Target, the Piso0_005636 protein of Pichia sorbitophila: MSSYSTVKATNWRFVELGRVVLINNKDLGAIVEIIDQRRVLIDGPKIQRQAIALTKVVLTPIVLPNLPRGARTGTVTKKWAAADIDAKWAATAWSKKLASRQRRADLTDFERFQVLVLKKQRRYAVKKAIAKA

Starting minibinder, 65 residues: HRRIVYFFPVRNERGEYYLWIYVREEDDESGDYDPDYIIKITREQAYDQRAILRLVEYYVRLANQ

This is the structural model for those sequences.
Amino acid sequence: MSSYSTVKATNWRFVELGRVVLINNKDLGAIVEIIDQRRVLIDGPKIQRQAIALTKVVLTPIVLPNLPRGARTGTVTKKWAAADIDAKWAATAWSKKLASRQRRADLTDFERFQVLVLKKQRRYAVKKAIAKA
Amino acid sequence: HRRIVYFFPVRNERGEYYLWIYVREEDDESGDYDPDYIIKITREQAYDQRAILRLVEYYVRLANQ
Repeated sequence: MSSYSTVKATNWRFVELGRVVLINNKDLGAIVEIIDQRRVLIDGPKIQRQAIALTKVVLTPIVLPNLPRGARTGTVTKKWAAADIDAKWAATAWSKKLASRQRRADLTDFERFQVLVLKKQRRYAVKKAIAKA
Repeated sequence: HRRIVYFFPVRNERGEYYLWIYVREEDDESGDYDPDYIIKITREQAYDQRAILRLVEYYVRLANQ
């Protein structure tokens, strides 16, 4: 099939109204408004409406068609169901890999999460000290 | 330090196309940046992956100087 075509393929993913994005490696939302050069407003049936930095999202190839600017949660939910976004996402190899990794992680290690939090706290403190020097 | 380059082709509700480019240090954990460059592009450029990558490379070189 043909999604891997040449350099000039039109499978380039735009930041645009209706683009479905992935946050936290598991949650999906659609862009309902481009707030500014930093952030977009996302909403979806399984997330709360929220502003999020563009550098924190991953663009998916899925777009909700004909989403009006600033669409309310009800409109987003209706269009999400009508476009069958959950099924489209579940069919991707990407979502299947994420689900497999999450199931394995849920079974194996609550301690891993705690260690990562401590590492982030220490790394931030070191960066702050270096910046003052 | 290696740098991480993010770029986003943007299509706004008015049908205008932009390229937003962010240049950050690899170990920077903050996530709320302004773009270092905002470039208005044509529709033809927006759909031409090589044109986008050439623009990104050009502006990344400027950021290094």

The binder's first strand runs along a target loop carrying Trp12, Phe14 and Val15, pairing with the backbone of Val15, while its helices meet the two aromatic rings. The rest of its sheet reaches target Gln37, Arg38 and the helical Leu54. All structures and binding effects here are computed, not measured.

## Mutant 1: I38A

Binder Ile38, in the third strand, rests against target Gln37. Relative to the start, I38A is predicted to make a better binder, and it becomes the baseline. Alanine only grazes Gln37, so the contacts do not explain the gain.

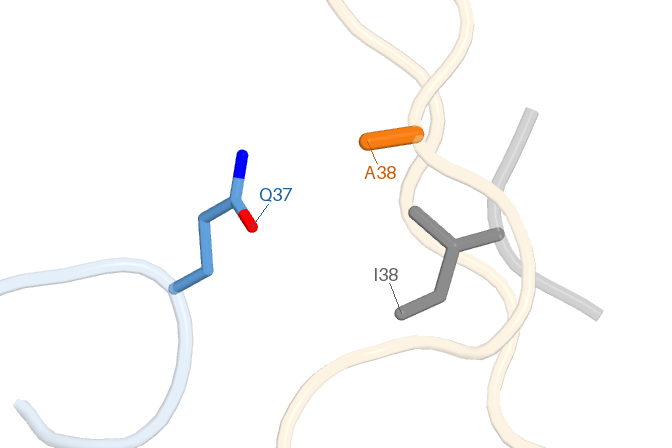
I38A beside target Gln37, with the old side chain gray, the new one orange and target residues blue. Dashes in these pictures mark polar contacts in a single prediction; the text counts only contacts that most of the models share.

## Mutant 2: F8I, D32Q, Y33L

Binder Phe8, in the first strand, lies against target Val15, Leu54 and Thr55. In a binder loop, Asp32 skims target Arg38, Arg39 and Ala53, and Tyr33 meets target Thr55. Predicted recognition is far poorer than in the baseline, which stands. No reliable pose emerges. Losing two aromatic rings may hollow out the interface, though no single mutation can be blamed.

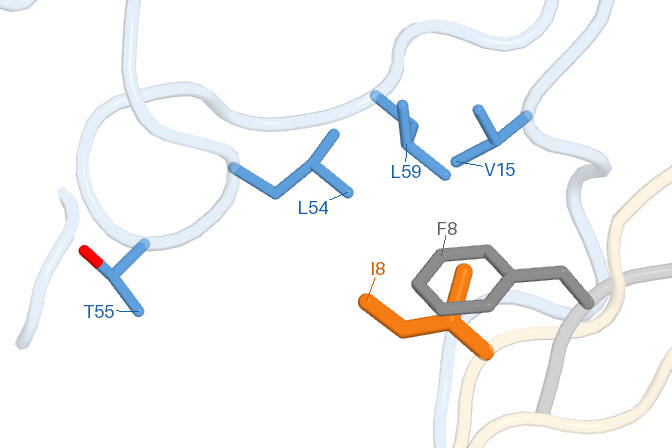
F8I with target Val15, Leu54, Thr55 and Leu59.

## Mutant 3: V5F, P9L, Q49P

In the binder's first strand, Val5 pairs with the backbone of target Thr6, and Pro9 touches target Phe14 and pairs with Val15. Binder Gln49, in the second helix, hydrogen-bonds to target Trp12. The binder bearing all three mutations is predicted to stick better, and they carry forward.

In a shifted pose, Leu9 adds target Trp12 to proline's contacts, Pro49 leans on that same ring, and Phe5 brushes target Tyr4. More nonpolar cover for the tryptophan plausibly helps, but the credit belongs to the set.

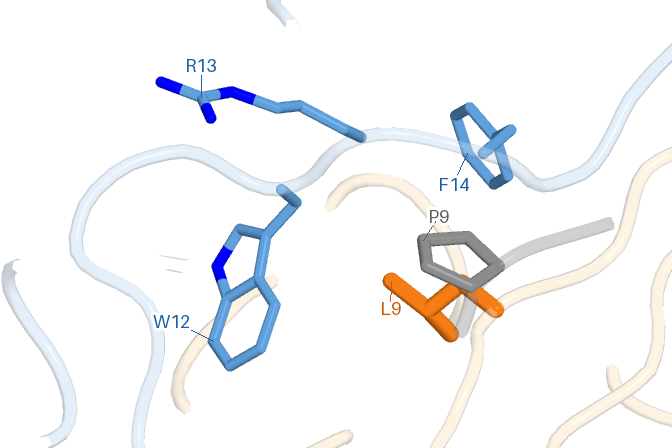
P9L with target Trp12, Arg13 and Phe14.

## Mutant 4: L9E, R24Y, G31Q

Binder Leu9 sits against target Trp12 and Phe14, second-strand Arg24 has no lasting partner, and the loop backbone at Gly31 hydrogen-bonds to target Thr55. Following these mutations, modelled binding is far weaker, and the baseline stays. There is no trustworthy pose to inspect. A carboxylate against two aromatic rings is a likely cost, although the other mutations may contribute.

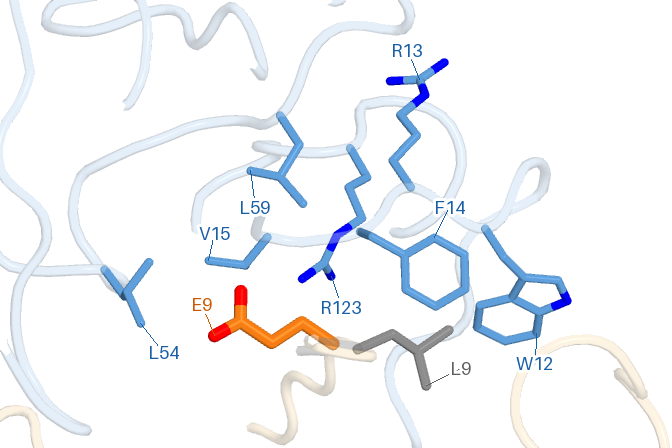
L9E laid onto the earlier pose, with target residues including Trp12, Phe14 and Val15.

## Mutant 5: I4V

I4V shortens a first-strand binder residue that has no consistent target contact. The predicted result is essentially no net effect, so isoleucine stays. The pose moves and valine meets target Lys8, a contact apparently worth little.

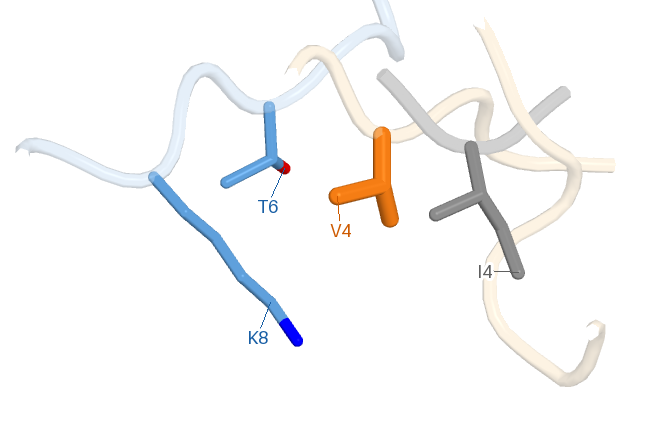
I4V with target Thr6 and Lys8.

## Mutant 6: D32E

The binder's loop residue Asp32 lightly touches target Arg38, Arg39 and Ala53. D32E is predicted to make a roughly equivalent binder and is not kept. Glutamate settles against Arg39 as the pose shifts, but keeping the same charge probably leaves the attraction much as it was.

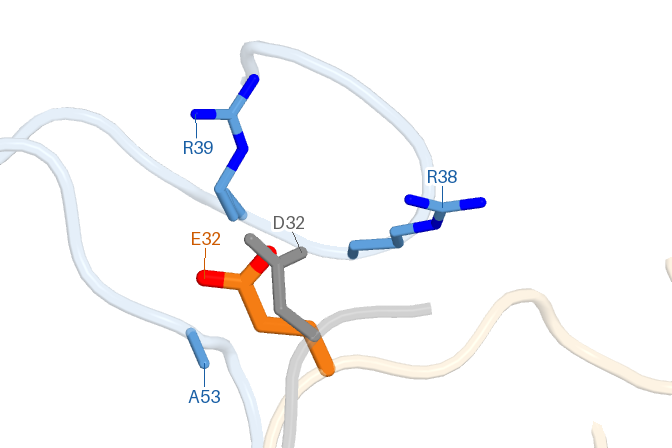
D32E with target Arg38, Arg39 and Ala53.

## Mutant 7: R2E, Y22L, A38E

Near the binder's N-terminus, Arg2 grazes target Tyr4. Binder Tyr22, in the second strand, hydrogen-bonds to the backbone of target Gln37, a residue that binder Ala38 just reaches. In this mutant, computed recognition is poorer, and the baseline holds.

The pose shifts and Glu38 hydrogen-bonds to Gln37, but Glu2 and Leu22 make no stable contact, and binder Asp34 no longer nestles against target Arg38. Leucine cannot replace the tyrosine's hydrogen bond, which may be part of the cost.

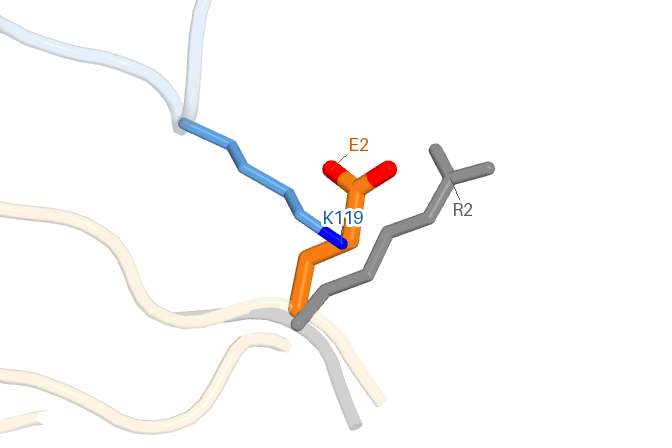
R2E with target Lys119, the old binder laid onto the new pose.

## Mutant 8: F7Y, W20S, G31Q

Binder Phe7, in the first strand, contacts target Val7 and Trp12. Second-strand Trp20 spans target Asp36, Gln37 and Leu54, and binder Gly31 bonds through its backbone to target Thr55. This mutant is expected to stick far worse than the baseline and is dropped. It finds no convincing pose. I suspect the gap left by shrinking tryptophan to serine, but G31Q also appears in mutant 4 and cannot be cleared.

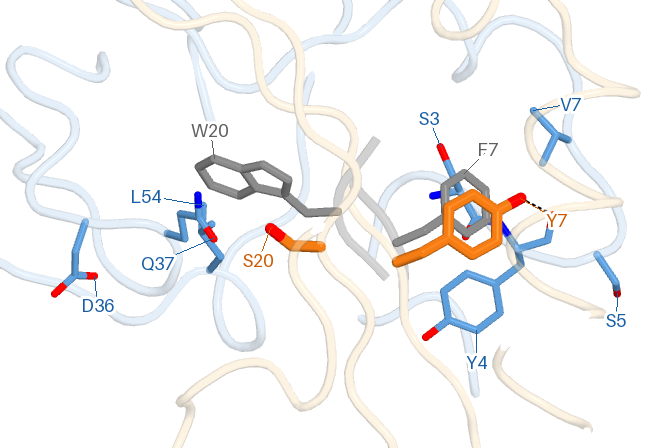
F7Y and W20S with target residues including Val7, Asp36, Gln37 and Leu54.

## Mutant 9: Y6E

Binder Tyr6, in the first strand, has no persistent target contact in the baseline. With Y6E, the design is predicted to bind more strongly, and the mutation is kept. Glutamate lies against target Lys8 and Thr55, forming a salt bridge with the lysine. The pose adjusts, binder Arg3 and Phe5 gain backbone hydrogen bonds to target Thr6, and Phe5 meets target Val7. The charge pair probably helps hold the two strands in register.

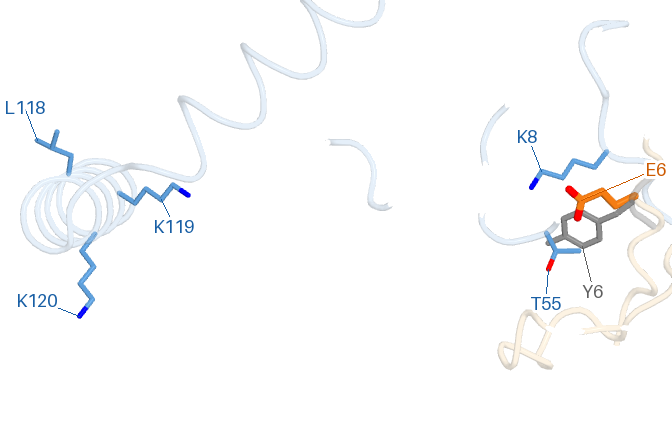
Y6E with target residues including Lys8 and Thr55.

## Mutant 10: D36L

D36L replaces the binder's own Asp36, a third-strand residue with no regular target partner. Predicted binding is enhanced, giving a new baseline. Leucine finds no partner either, so direct contacts offer no explanation.

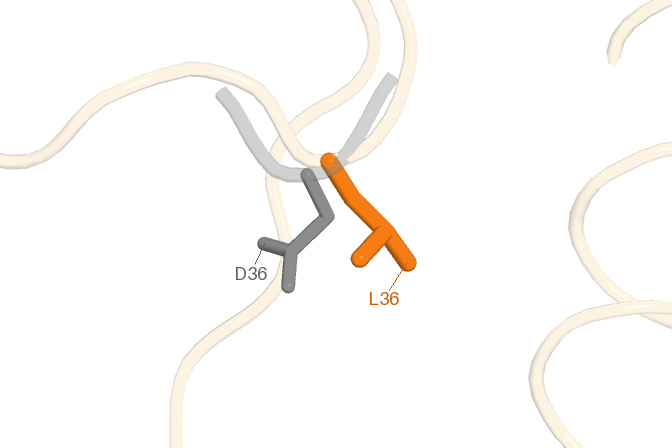
D36L, with no target residue close enough to draw.

## Mutant 11: L9F

Binder Leu9 covers target Trp12 and Phe14. Relative to the baseline, L9F is predicted to make a poorer binder, so leucine stays. Phenylalanine keeps both partners and the backbone bond to target Val15, but despite some gains elsewhere, binder Phe7 loses Trp12. The larger ring may crowd a cluster that leucine fits comfortably.

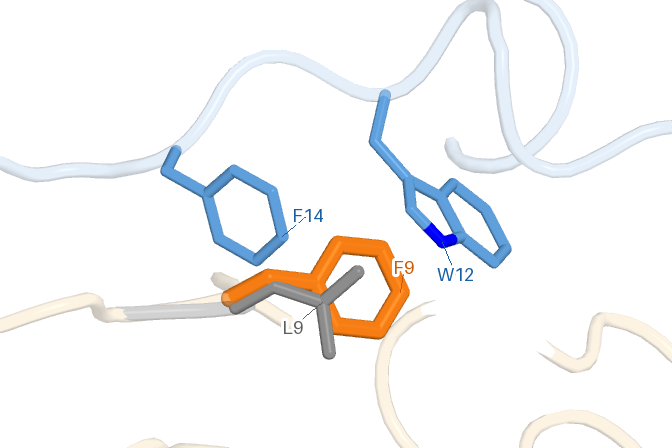
L9F with target Trp12 and Phe14, the old binder laid onto the new pose.

## Mutant 12: H1S

The binder's terminal His1 brushes target Ser3 and Tyr4. In the H1S mutant, modelled recognition improves, and serine carries forward. It only skims target Met1, Ser2 and Tyr4. Elsewhere, binder Trp20 gains target Ile34, binder Tyr22 closes on target Gln37, and binder Asp32 forms a salt bridge with target Lys56. These same contacts appear with L9F, however, so they do not by themselves explain the improvement.

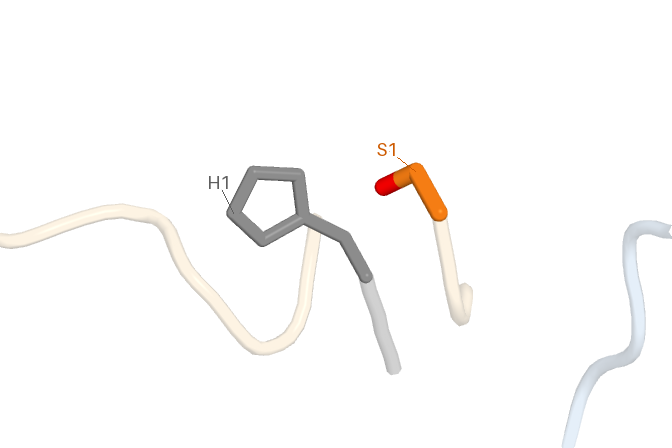
H1S, with no target residue near enough to show.

## Mutant 13: P49I

Binder Pro49, in the second helix, leans on target Trp12. The binder bearing P49I is predicted to stick far worse, and proline is retained. Isoleucine makes no lasting contact, binder Phe7 also loses Trp12, and binder Arg50 moves onto that ring and target Phe14. Proline's compact shape seems to matter more than hydrophobicity alone.

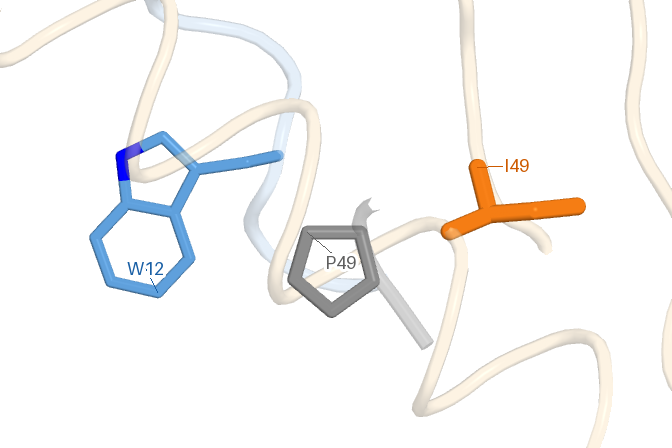
P49I with target Trp12.

## Mutant 14: N64Q

Binder Asn64, late in the second helix, hydrogen-bonds to target Ser5. Following N64Q, computed binding is about as strong as before, and the baseline is unchanged. Glutamine gives up the bond, and binder Arg2 and Arg3 lose contacts with target Tyr4 and Thr6, suggesting that this edge tolerates some loosening.

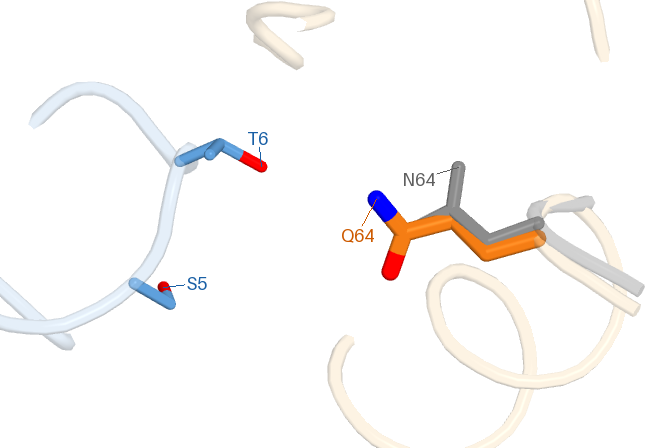
N64Q with target Ser5 and Thr6.

## Mutant 15: F5K

F5K alters the binder's first strand, where Phe5 lies on target Ser5 and Val7 and pairs with the backbone of target Thr6 and Lys8. Predicted binding is severely impaired, so phenylalanine stays. In the shifted pose, lysine merely grazes target Ser3, and binder Glu6 no longer lies against Lys8. A flexible, charged side chain likely cannot supply the nonpolar support for this strand pairing.

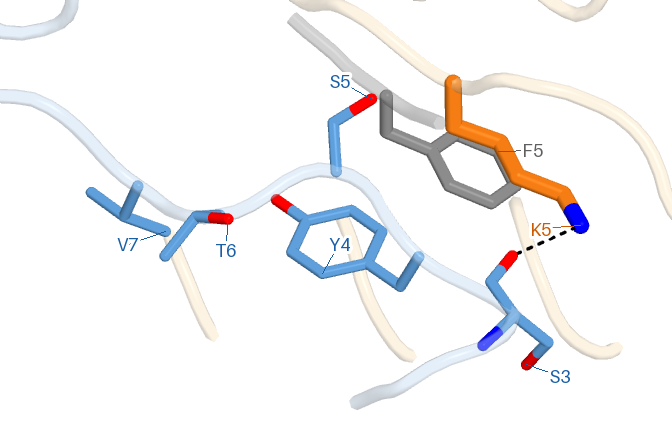
F5K with target Ser3 through Val7.

## Mutant 16: W20Y

Binder Trp20 reaches from the second strand across target Ile34, Asp36, Gln37 and Leu54. W20Y is predicted to make a poorer binder than the baseline and is set aside. Tyrosine keeps only Gln37, presumably because its single ring cannot span the patch as indole does.

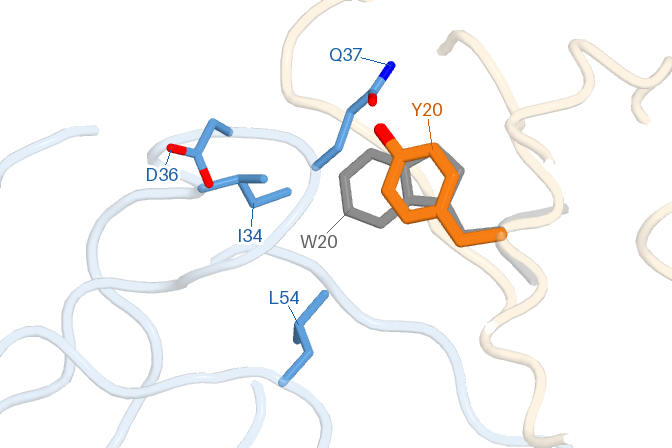
W20Y with target Ile34, Asp36, Gln37 and Leu54.

## The final design

The best design is mutant 12, which carries H1S, V5F, Y6E, P9L, D36L, I38A and Q49P and is predicted to bind far better than the start.

Its sequence: SRRIFEFFLVRNERGEYYLWIYVREEDDESGDYDPLYAIKITREQAYDPRAILRLVEYYVRLANQ

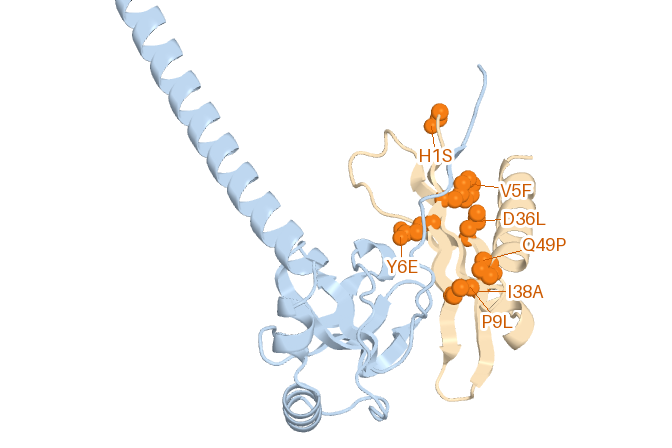
The final complex, target pale blue and binder pale orange, with side chains that differ from the start as orange spheres.

## What this target wants

The predictions favor a first strand that pairs with the target backbone around Thr6 and Val15. On it, binder Phe5 covers target Val7, binder Glu6 complements target Lys8, and binder Phe8 faces target Val15 and Leu54. Around target Trp12 and Phe14, they favor a closely fitted nonpolar cluster including binder Phe7, Leu9 and Pro49. The binder's second strand does best with tryptophan's broad ring at 20, alongside Tyr22. Binder Ser1, Leu36 and Ala38 are also preferred, for reasons the contacts leave open.

They disfavor lysine at binder position 5, phenylalanine at 9, isoleucine at 49 and a smaller ring at 20. Charge at 9 and removing the aromatics at 8, 22 or 33 also look risky, though that evidence comes only from combined mutations.